# Side-chain changes in a minibinder against a bacterial HIT domain-containing protein

The starting design is a 69-residue minibinder that rests two helices on a bacterial HIT domain-containing protein.

Target sequence: MHRKRDRVEANCIAPRSADREEGCIFCVINPDELVEEKELCYARTDRYPVTRGHTLVIPKRHVASYFDLHEPEVNAIHKMLSMTKKNLVEQDKTVTGFNVGVNVGKDAGQSIFHVHVHLIPRRKGDMENPQGGVRGVIPSKRTY

Starting binder: NELKEILKRMPKNYARNSLEGLEFRKKQGASKKELKKFMKFLKRKAKKFKKYRKRYAKYYRKYYGKRNQ

Structure prediction before any mutation:
Amino acid sequence: MHRKRDRVEANCIAPRSADREEGCIFCVINPDELVEEKELCYARTDRYPVTRGHTLVIPKRHVASYFDLHEPEVNAIHKMLSMTKKNLVEQDKTVTGFNVGVNVGKDAGQSIFHVHVHLIPRRKGDMENPQGGVRGVIPSKRTY
Amino acid sequence: NELKEILKRMPKNYARNSLEGLEFRKKQGASKKELKKFMKFLKRKAKKFKKYRKRYAKYYRKYYGKRNQ
Repeated sequence: MHRKRDRVEANCIAPRSADREEGCIFCVINPDELVEEKELCYARTDRYPVTRGHTLVIPKRHVASYFDLHEPEVNAIHKMLSMTKKNLVEQDKTVTGFNVGVNVGKDAGQSIFHVHVHLIPRRKGDMENPQGGVRGVIPSKRTY
Repeated sequence: NELKEILKRMPKNYARNSLEGLEFRKKQGASKKELKKFMKFLKRKAKKFKKYRKRYAKYYRKYYGKRNQ
């Protein structure tokens, strides 16, 4: 039996954890926020949801850039997004659309350098003119 | 009751959203069959959340429970 240290990084329990970063909140699975878990990724609630049901899909491996994901991880994330979407619609019949997005790099607004893909449920009337969607990352360029 | 026990097994936000989903169905005139189907969905989710809590609570208590002494 190994003596367990009282540090945050030591509480991440994954069947196959490759890399971890000390202090990274996404390297740690909090059961109070966990929505779904699979071998290579998990889904958790967003602490600051844009809309009700806003969910993050996160690879278990600590990797900063979406473009550094391995192909199996990309496939697993897509499957998790699909499953989570289905469950959100089953849970809440008012959900009629989604935005899916990821911030890559500091200048694109990434503040935690561990991949997290946003799944944001959308509902009729949740904003006055939703045209443009993810173009709204530059607010003056959203509409066209 | 049964709904209360199901919701207690879920994360707070998920439980709130699930309750809202149930109330929306009732407001829209959902049949007893439709409500039973939704309750079955909630039971499946609650069972999964219980499993996750067991898996991670044991490890969590080992690392964070000590600090709360």

The binder's second helix lies along target Arg52, Gln91, Lys93 and Thr94. Its third helix runs from target Asn87, Glu90 and Gln91 to an acidic strand bearing Glu36 and Glu37. All structures and binding effects described here are predicted by computation, not measured.

Each mutant is compared with the parent sequence, the best design up to that point. Residues belong to the binder unless marked as the target's.

## 1. Positions 13 and 45

With tyrosine in place of Asn13 and arginine in place of Lys45, the modelled interaction gets stronger. Asn13 has no steady contact, whereas the larger tyrosine reaches target Thr45. Arg45 keeps lysine's salt bridge to target Glu36 and adds a hydrogen bond to the backbone of target Val35, as its several donor groups allow. Either mutation could account for the gain, and both enter the parent sequence.

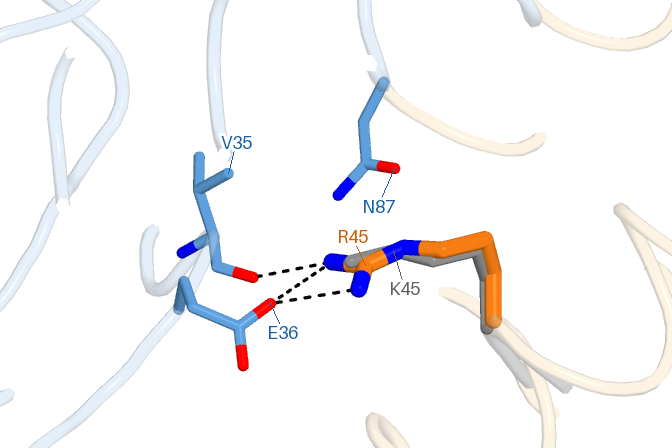
Arginine in place of Lys45 near target Val35, Glu36 and Asn87, with the old side chain gray, the new one orange and target residues blue. Each close-up shows one of several predicted models, with close polar atoms joined by dashes; some don't hold up in repeat predictions, and the text doesn't count them.

## 2. Positions 25 and 45

Serine in place of Arg25, with glutamine in place of Arg45, scores about level with the parent sequence. Ser25 gives up a hydrogen bond to the backbone of target Glu90 but removes a positive charge beside target Lys93. Gln45 loses both of arginine's polar contacts, and in a shifted pose Lys48 takes over the bond to target Val35. Gains and losses may cancel, and neither mutation is kept.

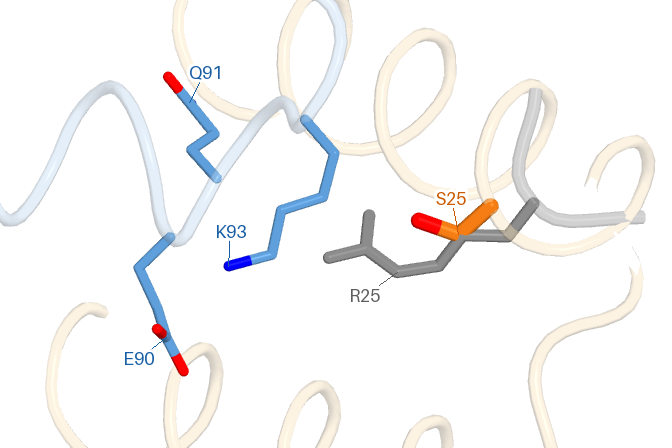
Serine in place of Arg25, with target Glu90, Gln91 and Lys93.

## 3. Positions 11 and 13

Arginine in place of Pro11 and phenylalanine in place of Tyr13 score far below the parent sequence. Pro11 lies against target Asp32 in the parent, and Tyr13 against target Thr45. The mutant cannot be placed reliably, so contacts cannot tell whether proline's rigidity or tyrosine's hydroxyl is missed.

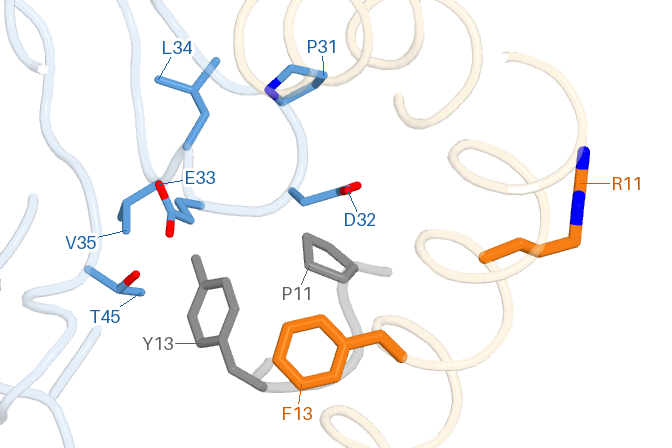
Arginine at 11 and phenylalanine at 13, laid onto the parent pose near target Asp32, Glu33 and Thr45.

## 4. Positions 14 and 52

The modelled interaction gets much weaker with glutamate in place of Tyr14 and phenylalanine in place of Tyr52. Glu14 hydrogen-bonds to target Gln91 but loses the ring's packing there. Phe52 still covers target Leu34, Glu36 and Glu37, yet without a hydroxyl it bonds to neither Glu36 nor the Glu37 backbone. Arg45 also loses its hold on this strand, so the cost may be shared.

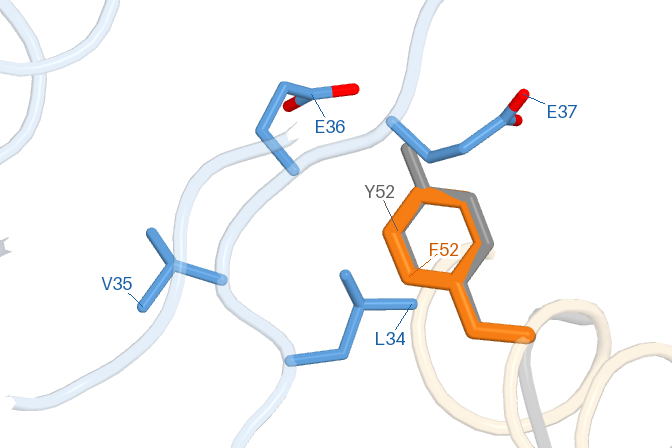
Phenylalanine in place of Tyr52, beside target Leu34 through Glu37.

## 5. Positions 52 and 67

A mutant with histidine in place of Tyr52 and tyrosine in place of Arg67 scores far below the parent sequence. Its position on the target is uncertain. Arg67 has no steady contact to lose, which casts suspicion on position 52, where the shorter histidine may not reach tyrosine's partners.

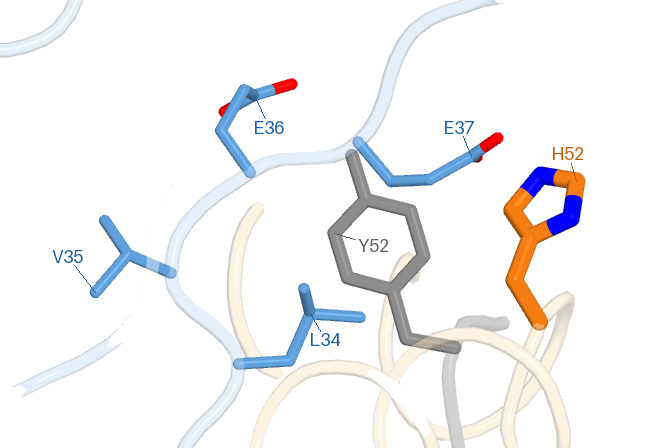
Histidine in place of Tyr52, laid onto the parent pose beside target Leu34 through Glu37.

## 6. Positions 59 and 63

Leucine in place of both Tyr59 and Tyr63 leaves the modelled interaction essentially unchanged. These loop tyrosines touch target Glu9 and Val28, respectively, and neither leucine holds a steady contact. Both contacts therefore seem dispensable. The parent sequence stays as it is.

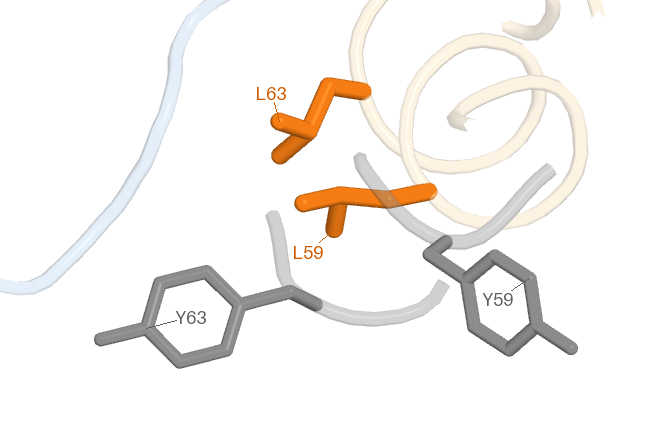
Leucines at 59 and 63, with the old binder laid onto the new pose and no target residue close enough to draw.

## 7. Positions 17 and 41

Threonine in place of Asn17 and histidine in place of Phe41 make the modelled interaction much weaker. Residue 17 moves from target Arg52 to a hydrogen bond with target Gln91. His41 also bonds to Gln91, but of the three target residues that phenylalanine covers (Asn87, Glu90 and Gln91), it packs only against Glu90. Phe38 loses its contact too, suggesting that the new bonds do not repay the lost aromatic packing.

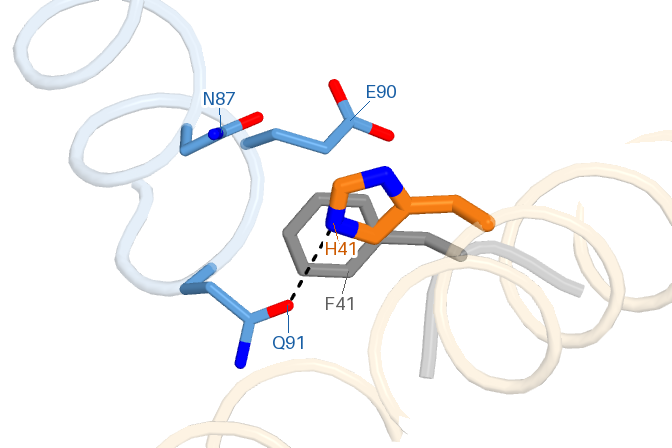
Histidine in place of Phe41, with target Asn87, Glu90 and Gln91.

## 8. Positions 25 and 38

With histidine in place of Arg25 and threonine in place of Phe38, the mutant scores below the parent sequence. His25 still lies against target Lys93, without the charge clash or the bond to target Glu90. Thr38 only grazes target Gln91, where phenylalanine packs. Since mutant 2 tolerates losing Arg25, the smaller side chain at 38 is the likelier cause.

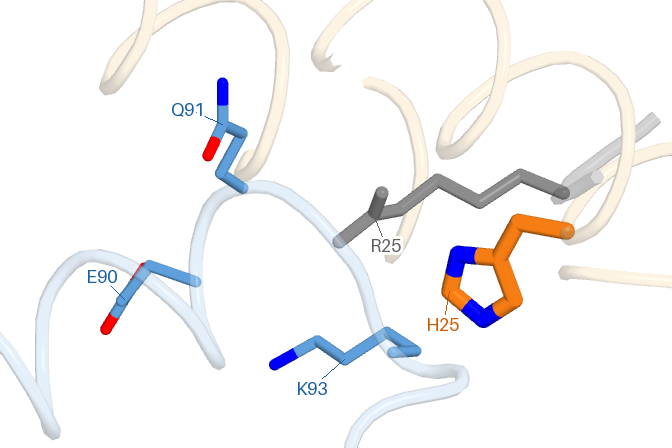
Histidine in place of Arg25, near target Glu90, Gln91 and Lys93.

## 9. Positions 13 and 18

Arginine in place of Tyr13, paired with alanine in place of Ser18, gives a much weaker modelled interaction. Arg13 stays on target Thr45 and adds contact with target Pro49 and a hydrogen bond to the backbone of target Arg47. Ala18 touches target Gln91 but cannot make serine's hydrogen bond, a loss that may outweigh the additions.

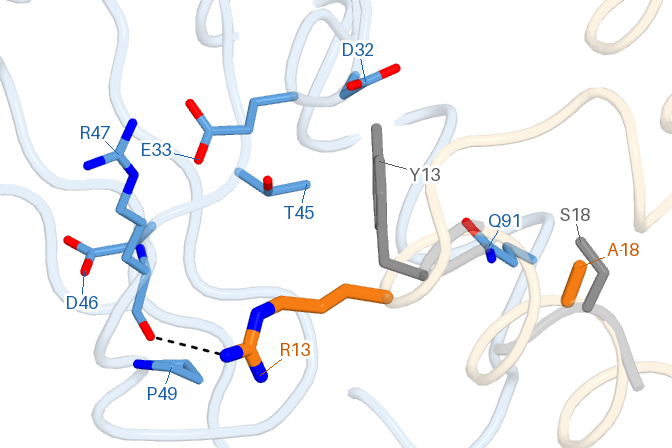
Arginine at 13 and alanine at 18, with target residues including Thr45, Arg47, Pro49 and Gln91.

## 10. Positions 38 and 41

Tyrosine in place of Phe38 and methionine in place of Phe41 put the mutant far below the parent sequence. No dependable pose emerges. Both phenylalanines press on target Gln91 in the parent, so an added hydroxyl or a flexible chain may upset a close fit.

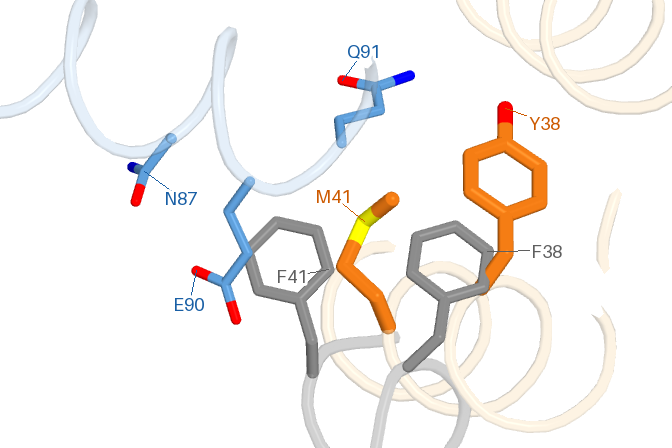
Tyrosine at 38 and methionine at 41, with target Asn87, Glu90 and Gln91.

## 11. Positions 20 and 25

The modelled interaction gets stronger with lysine in place of Glu20 and serine in place of Arg25. Lys20 packs against target Arg52 but turns a salt bridge into a pairing of like charges, so the contacts do not readily explain the gain. Ser25 just brushes target Lys93 and may help by relieving repulsion there. Both mutations are carried forward.

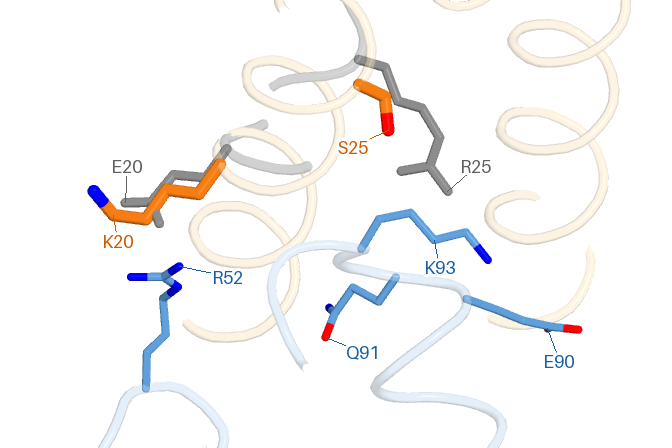
Lysine at 20 and serine at 25, with target Arg52, Glu90, Gln91 and Lys93.

## 12. Positions 18 and 63

Alanine in place of Ser18 and arginine in place of Tyr63 score far below the new parent sequence. Neither residue at 63 contacts the target steadily. Ala18 loses the hydrogen bond to target Gln91, and Tyr14 now bonds to Gln91 through its side chain instead of its backbone. Disruption around Gln91 is the more plausible cause.

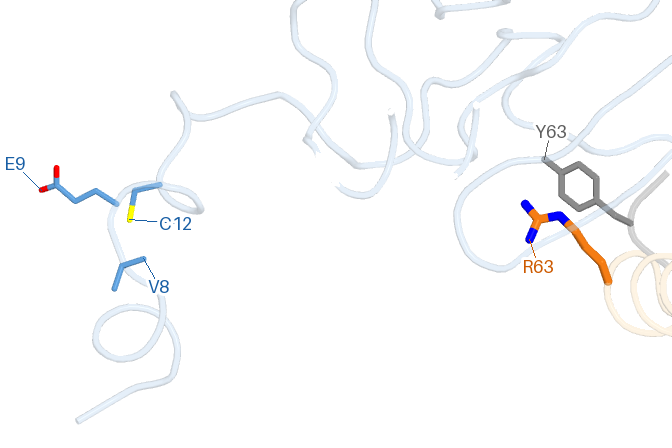
Arginine in place of Tyr63, near target Val8, Glu9 and Cys12.

## 13. Positions 13 and 18

With phenylalanine in place of Tyr13 and arginine in place of Ser18, the modelled interaction gets much weaker. The mutant has no trustworthy placement. In the current parent, Tyr13 packs against target Glu33, Val35 and Thr45 and hydrogen-bonds to the backbone of target Leu34. Phenylalanine lacks the hydroxyl for that bond, and arginine may be too bulky for serine's place beside target Gln91.

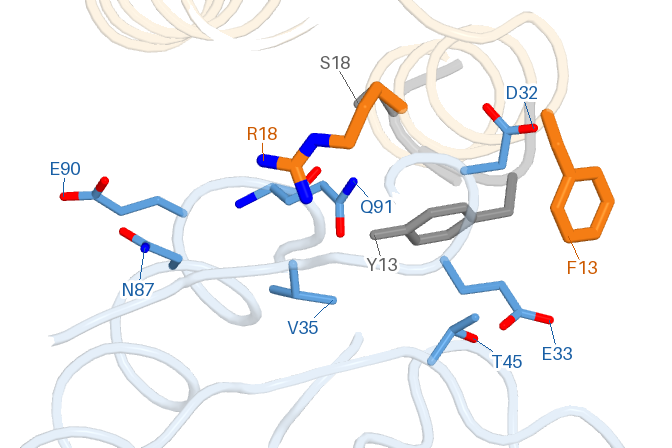
Phenylalanine at 13 and arginine at 18, laid onto the parent pose near target Glu33, Val35, Thr45 and Gln91.

## 14. Positions 24 and 60

Tyrosine in place of Phe24, with proline in place of Tyr60, scores above the parent sequence. Tyr24 covers target Lys93 and Thr94 as phenylalanine does, and Pro60 drops a marginal contact with target Asn30. The pose shifts, bringing Arg55 against target Glu37 and Tyr64 against target Ile29, while Tyr56 leaves target Leu34. Proline may help by stiffening the loop, though its effect is not isolated. Both mutations join the parent sequence.

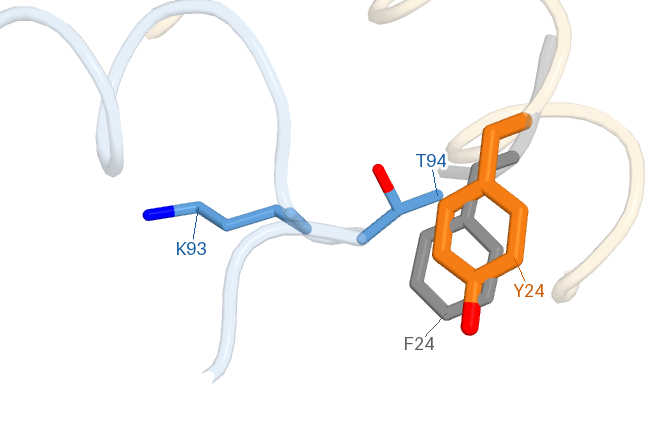
Tyrosine in place of Phe24, with target Lys93 and Thr94.

## 15. Positions 18 and 63

Alanine in place of Ser18 and valine in place of Tyr63 leave the modelled interaction much weaker. Val63 gains contact with target Val28, but the hydrogen bonds from Ser18 and the Tyr14 backbone to target Gln91 disappear. In the shifted pose, Arg55 and Tyr56 also stop packing against target Glu37. Ala18 fares badly with each of its partner mutations, which implicates serine's hydroxyl.

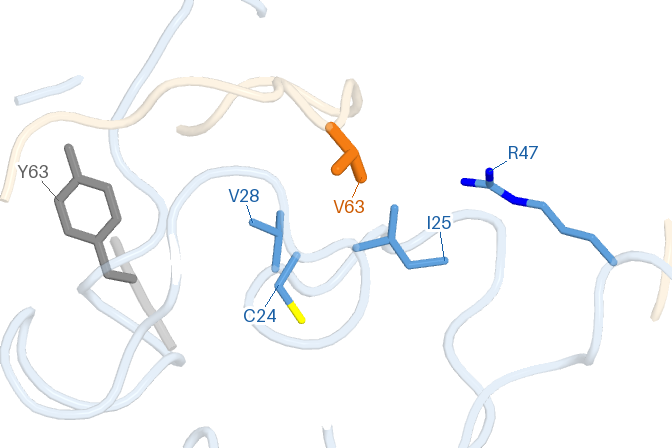
Valine in place of Tyr63 near target Cys24, Ile25, Val28 and Arg47, with the old binder laid onto the new pose.

## 16. Positions 18 and 41

A mutant with leucine in place of Ser18 and asparagine in place of Phe41 scores far below the parent sequence. Leu18 packs against target Gln91 without a hydrogen bond, and Asn41 retains only a glancing contact with target Glu90. The pose shifts, and Arg44 loses its salt bridge to that glutamate. Both mutations plausibly loosen the fit on the same target helix.

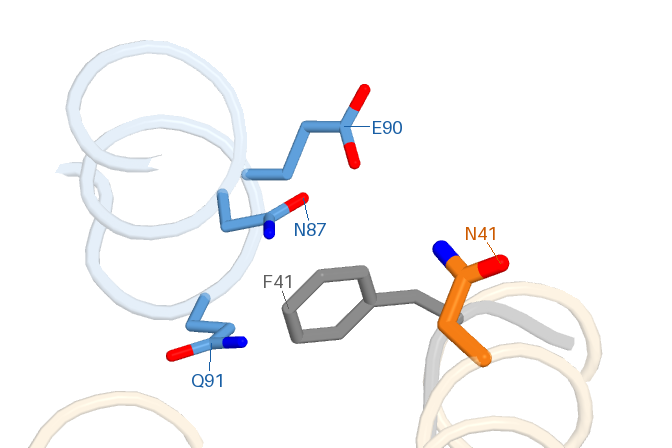
Asparagine in place of Phe41, with target Asn87, Glu90 and Gln91.

## The best design and what the target favors

Mutant 14 is the best design, scoring far above the start with a confidently predicted interface. It carries Tyr13, Lys20, Tyr24, Ser25, Arg45 and Pro60.

Final binder: NELKEILKRMPKYYARNSLKGLEYSKKQGASKKELKKFMKFLKRRAKKFKKYRKRYAKYPRKYYGKRNQ

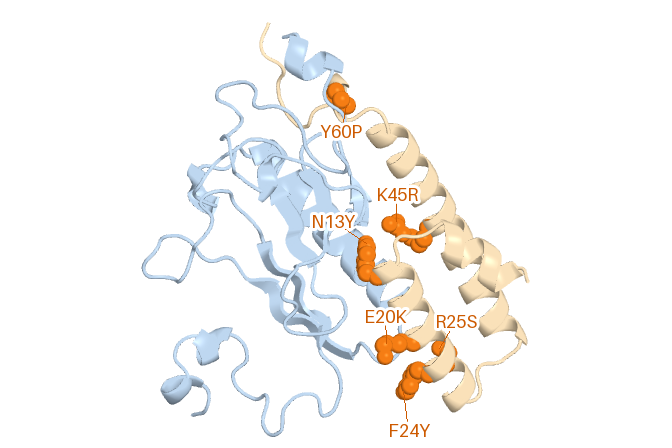
The final complex, with the target pale blue, the binder pale orange and side chains that differ from the start as orange spheres.

Because the mutations come in pairs, preferences at single positions are inferences. Around target Gln91, the predictions favor a small hydrogen-bonding serine at 18, with aromatic packing from Tyr14, Phe38 and Phe41. Along target Leu34 through Glu37, they favor tyrosines at 13 and 52, which both pack and hydrogen-bond, and arginine at 45. Lys48, Arg55 and Tyr56 complete the contacts with this acidic stretch.

Beside target Lys93, the best design has an aromatic ring at 24 and a small neutral residue at 25, and it does without a salt bridge to target Arg52. The loop contacts at 59, 60 and 63 appear expendable. The predictions argue against replacing Ser18 with a nonpolar or bulky residue, removing the hydroxyls of Tyr13 or Tyr52, or trading the rings at 38 and 41 for smaller, more polar side chains.